Designing a nanobody against a flavohemoprotein

Target, flavohemoprotein from Planctomycetes bacterium Pan216 (possibly one domain of it): MANLHESLRNLLLRTDEELAQQFYKIVIAKHPDIGRFFEGVDMRYQAAILTIGLESVIQYFVSRVEFQKRYLIRMGHKHYKLGIPRELFPKFSAVLIEVVKDFHKDDWTAELEHQWNEALHLGIETMFLGYVDELPGN

Starting nanobody, numbered sequentially along the chain: QVQLQESGGGLVQPGGSLRLSCAASGFTGGINVMRWYRQAPGEEREFVAFIPARSGITNYADSVKGRFTISRDNGKNTLYLQMNSLKPEDTAVYFCVAVMLLDDDSWGQGTQVTVSS

The two are predicted to dock like this:
């Protein structure tokens, strides 16, 4: 069965722009409170950001390497400084799993769904370590 | 790279007003916010005000609420800080800051505001 790393790689090799395009279409339609942050945003640029974020979350989930943890904490801190509420993250991830599932079609399994949910949960909780006014110094 | 240039600082009497401007260029197409910070001599930098690029809630430090107003003209890529009822405690170098997700924060060089009788 495909593991989480293979799942992401296969999505990106097939068509990652199409994944991002469908994801943002659905999330903006379903969650206006998320959608307002993307008004006037270049969605091709935003698609690249989504890819980077997914790769970072999955790599940390698989490897648990400290430098990847620090990257996620810094990404969380940037979201905090951008004024993005914590409450939006579960809504974002629910739509993301829905879209990822749809792109996998018959290759989607309960095991893969569980792994995606765990990876996103760990990634989000790690990002929330950065939801402070100032990050600890080096 | 985002480039920022502040202007509008100067010397003003207590109770007076100033309007700071920050011209910005080089934004990528992503989510961004702009902020004002200030730094008095011998002090650490202090948050003053924050505005998202589009929709969103502005926010102010407690020490300036009701006296300062942040605004943004996206057509001109310009950030403003209207400062009313100025006090000697507002004396500082004021910095314009751009925050984007994937890049380091961009800081202007600052503009001096001096409030003295």
């Amino acid at each position: 069965m495909a593991n989480l790393h293979e799942s992401l790689r296969n999505l990106l090799l097939r068509t990652d722009e199409e994944l991002a395009q469908q994801f943002y279409k659905i999330v903006i339609a379903k969650h206006p409170d998320i959608g307002r942050f993307f008004e006037g945003v270049d969605m091709r640029y935003q698609a690249a950001i989504l890819t980077i974020g997914l790769e970072s979350v999955i790599q940390y989930f698989v490897s648990r390497v400290e430098f990847q943890k620090r990257y996620l904490i810094r990404m969380g801190h940037k979201h905090y400084k951008l004024g993005i509420p914590r409450e939006l993250f579960p809504k974002f991830s629910a739509v993301l799993i829905e879209v990822v599932k749809d792109f996998h079609k018959d290759d989607w399994t309960a095991e893969l769904e569980h792994q995606w949910n765990e990876a996103l949960h760990l990634g989000i909780e790690t990002m929330f370590l950065g939801y402070v006014d100032e990050l600890p110094g080096n | 790279q985002v480039q920022l240039q502040e202007s509008g600082g100067g010397l003003v009497q207590p109770g007076g007003s100033l309007r700071l401007s920050c011209a910005a260029s080089g934004f990528t197409g992503g989510i961004n916010v702009m902020r004002w910070y200030r730094q008095a001599p011998g002090e650490e930098r202090e948050f003053v005000a924050f505005i998202p690029a589009r929709s969103g809630i502005t926010n102010y430090a407690d020490s300036v609420k009701g006296r300062f107003t942040i605004s943004r003209d996206n057509g001109k890529n310009t950030l403003y800080l209207q400062m009313n009822s100025l006090k000697p405690e507002d004396t500082a170098v004021y910095f314009c800051v751009a925050v984007m997700l994937l890049d380091d924060d961009s800081w202007g060089q600052g503009t001096q505001v001096t409030v003295s009788s």

All structures and binding outcomes here are computed, not measured.

Trial 1. With T to A at position 28, in CDR1, affinity will probably stay put. Threonine rests against the target's Y45, and so does alanine, which suggests that the hydroxyl adds little. The starting design stays.

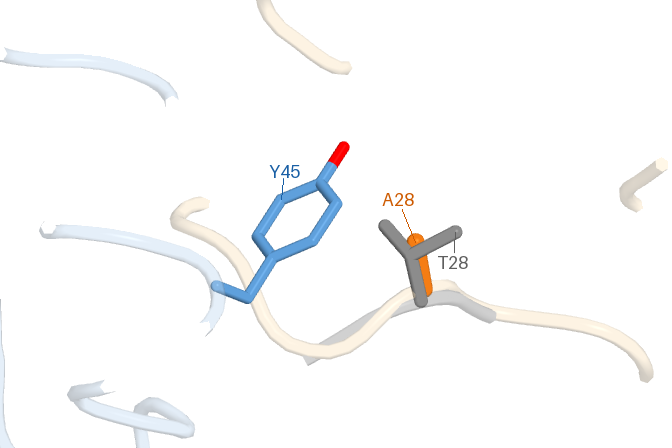
T to A at position 28 beside Y45, with the old side chain gray, the new one orange and target residues blue. Dashes in these pictures mark polar contacts in a single prediction; the description keeps to bonds found in a majority of the models.

Trial 2. The variant with R to S at position 35, G to T at 56 and L to V at 101 is predicted to be severely impaired. The binder's R35 hydrogen-bonds to the backbone of target K81, and its L101 nestles among target I49, M75, H79 and L82. Shorter side chains may reach neither site, but the variant cannot be placed reliably and no single swap can be blamed. It is dropped.

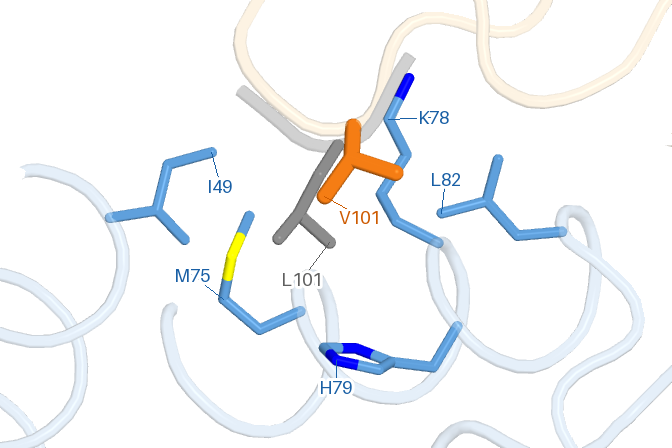
L to V at position 101, overlaid on the earlier pose with target I49, M75, K78, H79 and L82.

Trial 3. After S to Y at position 55, in CDR2, the binder is expected to hold on about as tightly as the best design so far. Serine only grazes target R36, whereas tyrosine lies against R36 and E39. The added contact brings no evident gain, and serine stays.

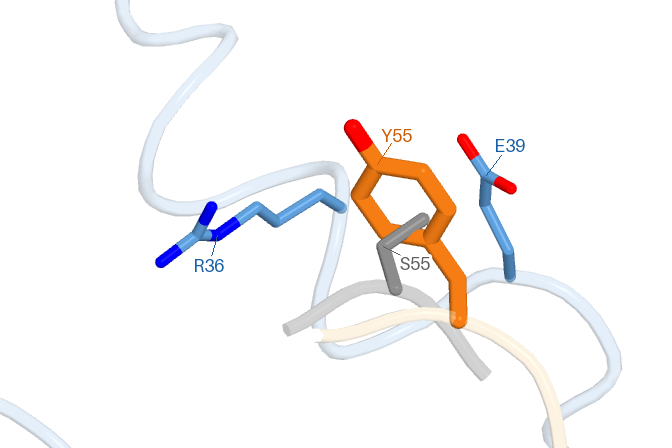
S to Y at position 55, with target R36 and E39.

Trial 4. Here V to R at position 33, in CDR1, is examined. Predicted binding is greatly diminished. Valine sits against target L82, while the arginine variant finds no dependable position. A long, charged side chain probably fits poorly against this hydrophobic spot, and the swap is discarded.

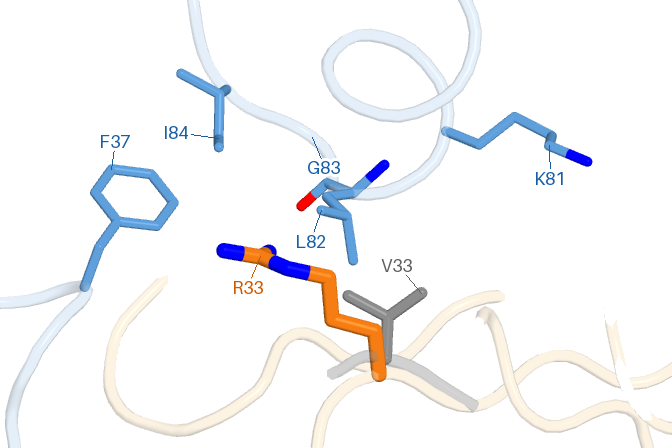
V to R at position 33, overlaid on the earlier pose with target F37, K81, L82, G83 and I84.

Trial 5. According to the prediction, R to Y at position 35, G to I at 56 and D to T at 105 make the binder much worse at holding the target. The binder's D105, in CDR3, forms salt bridges with target K78 and K81, which neutral threonine cannot do. The arginine that bonds to K81 goes too. Either loss could matter, though the variant's pose is too uncertain to say. None is kept.

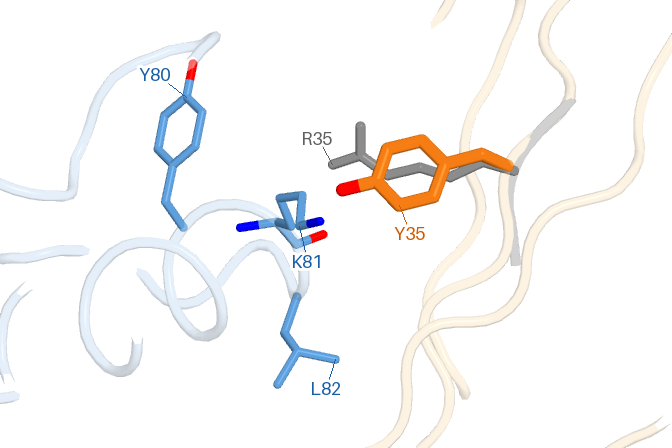
R to Y at position 35, overlaid on the earlier pose with target Y80, K81 and L82.

Trial 6. With S to G at position 55, G to P at 56 and L to Y at 102, the modelled binder grips far more loosely and has no trustworthy pose. Its L102 normally meets target I49, where tyrosine may be too bulky. Its G56 makes no steady contact, but proline could distort CDR2. These causes cannot be separated, and the variant is dropped.

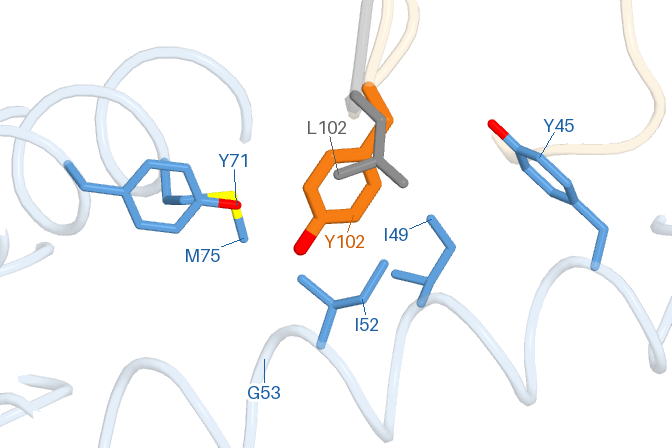
L to Y at position 102, with target Y45, I49, I52, G53, Y71 and M75.

Trial 7. With S to D at position 55, affinity is likely to stay where it is. Aspartate, like serine, just brushes target R36, with no salt bridge despite their opposite charges. Elsewhere, the binder's T28 loses contact with target Y45. Position 55 seems tolerant in this design, and serine remains.

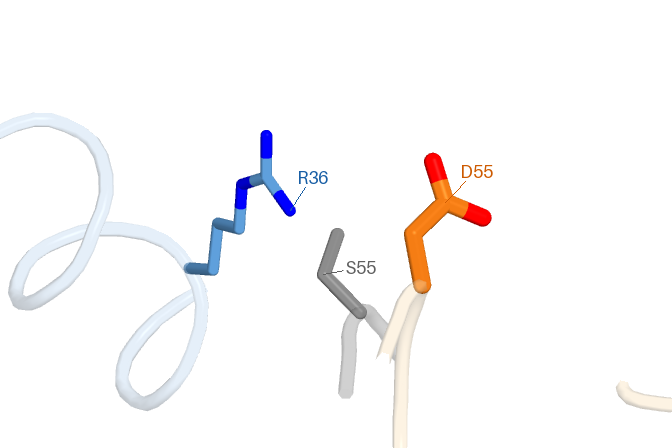
S to D at position 55 near target R36, with the old binder overlaid on the new pose.

Trial 8. Combining G to L at position 30, R to Y at 35 and G to L at 56 leaves predicted binding badly impaired. The binder's G30 lightly touches target V41, Y45 and Q46, and leucine might crowd them. No reliable pose confirms this. Every swap of binder R35 has come with a swap of G56, so their roles remain entangled. The starting design stands.

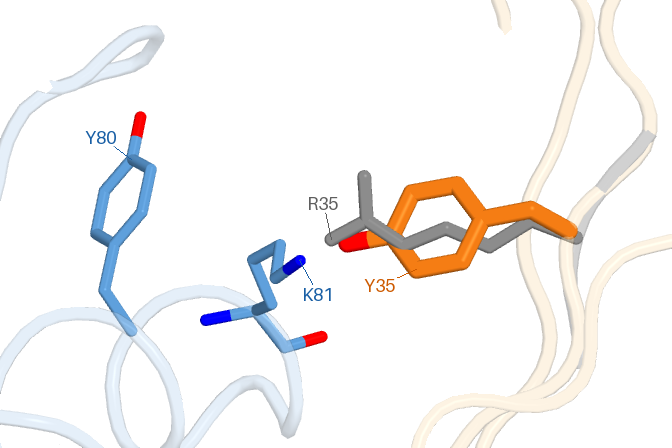
R to Y at position 35, overlaid on the earlier pose with target Y80 and K81.

Trial 9. After G to P at position 29, L to I at 102 and D to N at 105, the binder is predicted to hold on far more loosely than the best design so far. Its G29 shares a backbone hydrogen bond with target D42, which proline could disrupt. Isoleucine reshapes the side chain facing target I49, and asparagine lacks the charge that attracts the target's lysines. With no dependable pose, each explanation is tentative. The swaps are set aside.

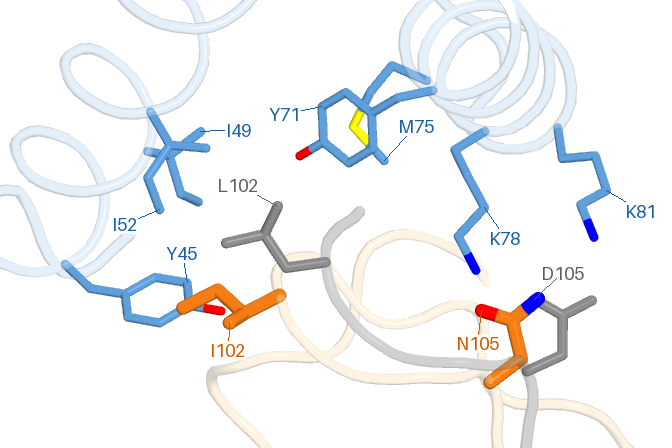
L to I at position 102 and D to N at 105, overlaid on the earlier pose with target Y45, I49, I52, Y71, M75, K78 and K81.

Trial 10. Here F to A at position 50, D to G at 104 and D to Y at 105 are examined. Computed binding falls sharply, and the binder's placement becomes uncertain. Its F50 leans on target L82, D104 skims target K78, and D105 supplies the salt bridges. Losing hydrophobic surface and negative charge together plausibly explains the fall. Nothing is carried forward.

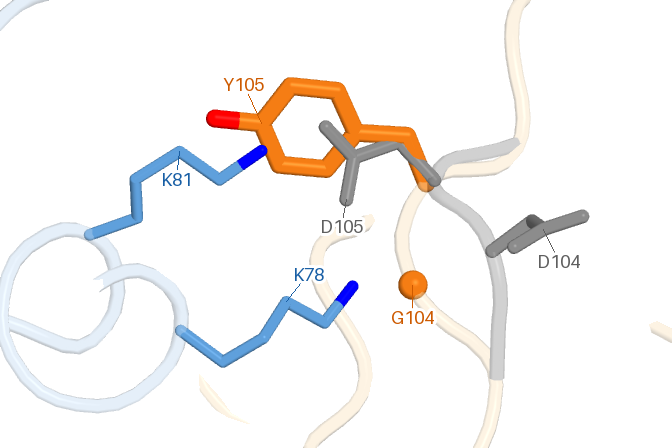
D to Y at position 105 and D to G at 104, overlaid on the earlier pose with target K78 and K81.

Trial 11. According to the prediction, L to R at position 102 makes the binder far worse at holding the target. Leucine contacts target I49, while the arginine variant has no credible pose. This swap acts alone, suggesting that the hydrophobic patch accepts a charged group poorly. Leucine stays.

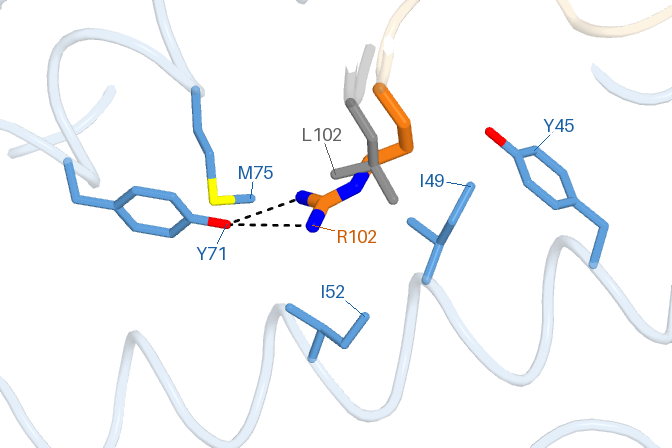
L to R at position 102, with target Y45, I49, I52, Y71 and M75.

Trial 12. With V to A at position 33, the modelled binder grips more tightly. Alanine touches target L82 just as valine does, so the contacts alone do not explain the gain. Taken with the arginine result, it suggests a cramped site that suits a small nonpolar group. This becomes the best design so far.

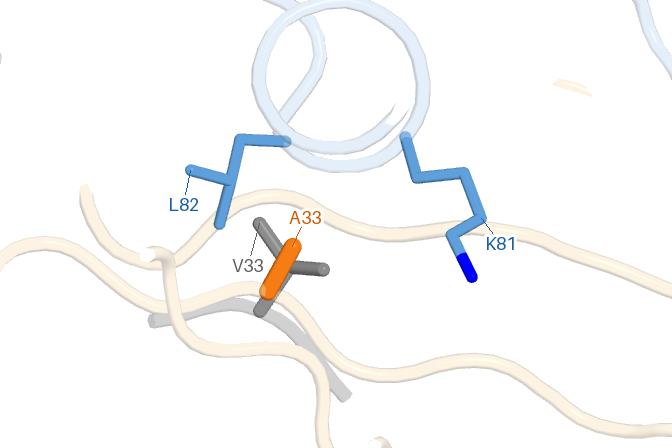
V to A at position 33, with target K81 and L82.

Trial 13. With G to L at position 29, affinity will probably drop steeply. Glycine's backbone bonds to target D42, whereas the leucine variant cannot be positioned reliably. That close approach may need glycine's small size or its flexibility, which would also fit the earlier proline variant. Glycine is retained.

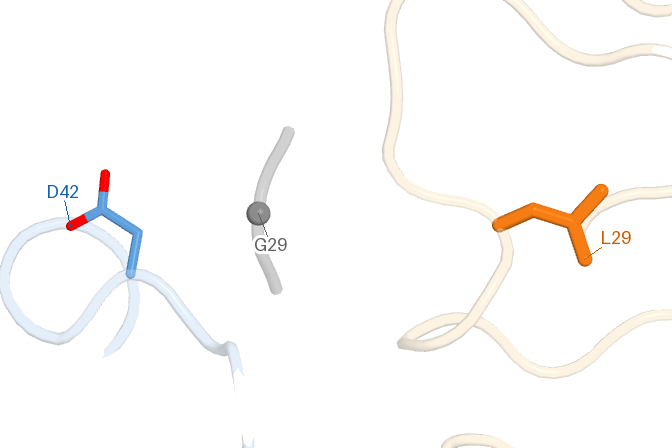
G to L at position 29, overlaid on the earlier pose with target D42.

Trial 14. The variant with G to W at position 29, F to Q at 50 and D to Y at 105 is heavily impaired in predicted binding and has no settled pose. Tryptophan replaces the glycine next to target D42, polar glutamine replaces a ring against target L82 and G83, and tyrosine removes the charge facing K78 and K81. Given trial 13, the first swap might suffice. All are dropped.

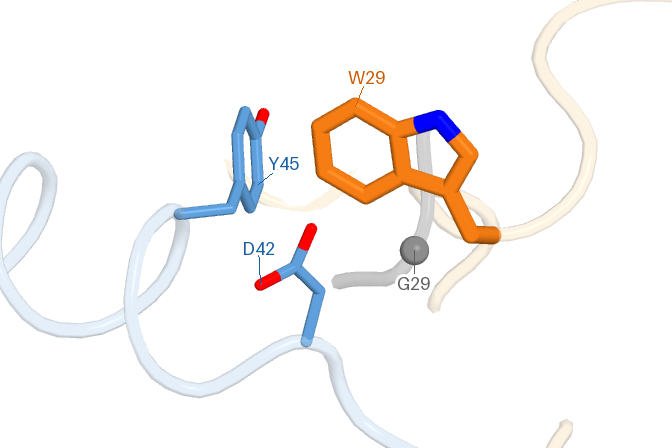
G to W at position 29, overlaid on the earlier pose with target D42 and Y45.

Trial 15. After N to E at position 32, R to G at 54 and M to Q at 100, the binder is expected to hold on more tightly than the best design so far. Position 32 still grazes target L82, and position 100 keeps its backbone hydrogen bond to target K78. Position 54 gives up its contact with target E39 and now brushes R36 and F37. Removing an arginine near target R36 might ease repulsion, but no swap can be credited individually. All three are carried forward.

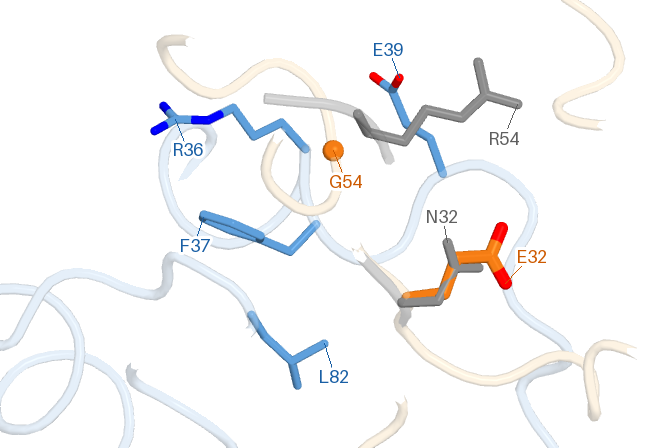
R to G at position 54 and N to E at 32, with target R36, F37, E39 and L82.

Trial 16. Here D to A at position 104 is examined. Predicted binding is essentially unaffected. Aspartate only skims target R74 and K78, and alanine still skims K78. This charge appears dispensable, which points toward the other swaps in trial 10. The best design so far keeps its aspartate.

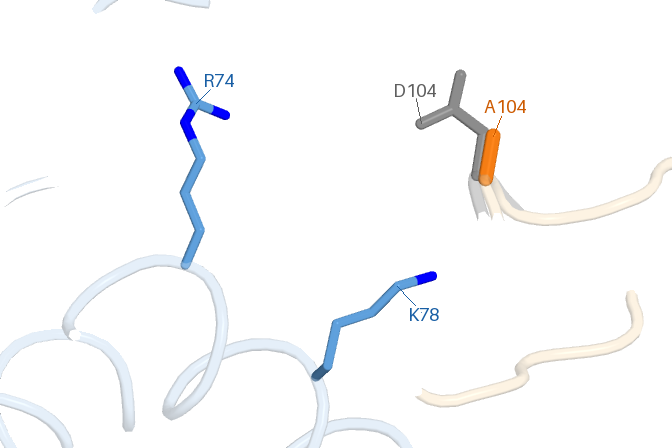
D to A at position 104, with target R74 and K78.

Trial 17. According to the prediction, F to L at position 50 makes the binder better at holding the target. Phenylalanine presses on target K81, L82 and G83, while leucine touches them only lightly. The binder's I31 loses target F37, but its P52 now meets that ring, and its S55 gains hydrogen bonds with the backbone of target R36 and with E39. A smaller hydrophobic side chain may let CDR2 settle closer. The swap is kept.

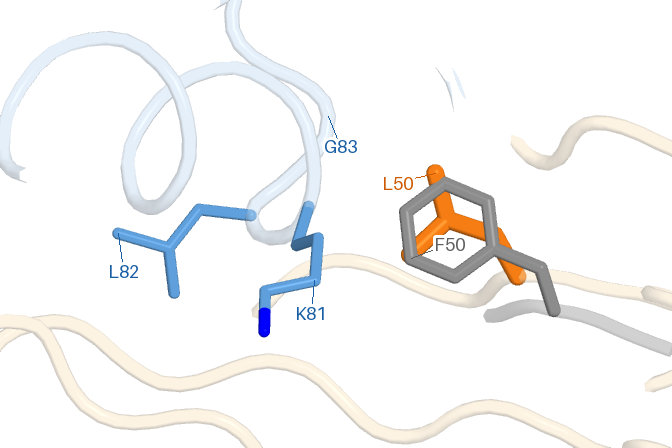
F to L at position 50, with target K81, L82 and G83.

Trial 18. With I to L at position 31, the modelled binder grips much like the best design so far. Isoleucine contacts target F38 and L82, and leucine contacts F37 and F38. One hydrophobic partner is traded for another, apparently evenly, and isoleucine stays.

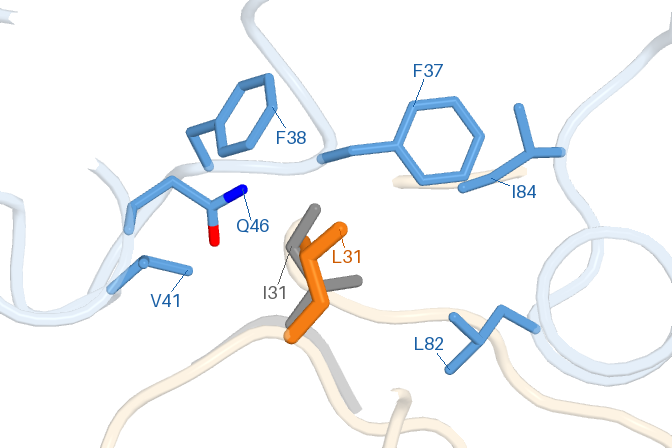
I to L at position 31, with target F37, F38, V41, Q46, L82 and I84.

The best design overall comes from trial 17. It carries E32, A33, L50, G54 and Q100, has a confidently modelled interface, and is predicted to bind far better than the start.

Final sequence: QVQLQESGGGLVQPGGSLRLSCAASGFTGGIEAMRWYRQAPGEEREFVALIPAGSGITNYADSVKGRFTISRDNGKNTLYLQMNSLKPEDTAVYFCVAVQLLDDDSWGQGTQVTVSS

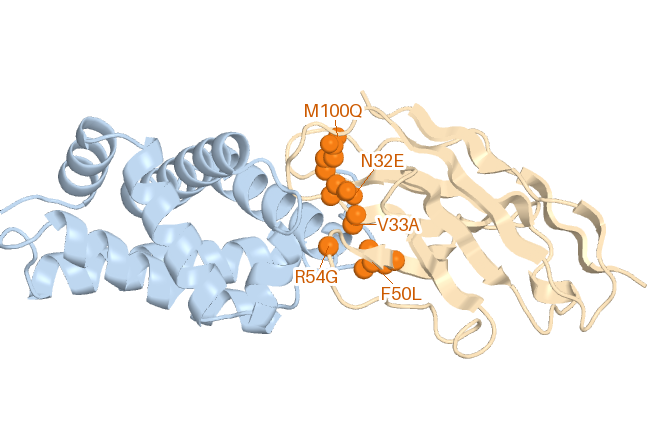
The final complex, with the target pale blue, the binder pale orange and side chains that differ from the start as orange spheres.

The predictions favor hydrophobic binder residues on the target's nonpolar surface: I31, A33 and V99 around target L82, P52 on target F37, and L101 and L102 against target I49 and M75. More bulk need not help, since alanine is preferred to valine at 33 and leucine to phenylalanine at 50.

The favored polar contacts rely heavily on backbone atoms: binder G29 with target D42, S55 with target R36 and E39, and Q100 and D103 with target K78. The binder's R35 bonds to the backbone of target Y80 and K81, and its acidic D105 pairs with K78 and K81. Keeping R35, G56, L101 and D105 is prudent, although none was changed alone. Positions 28 and 104 accept alanine. Above all, the predictions argue against arginine at 33 or 102 and against replacing glycine at 29 with a bulky residue.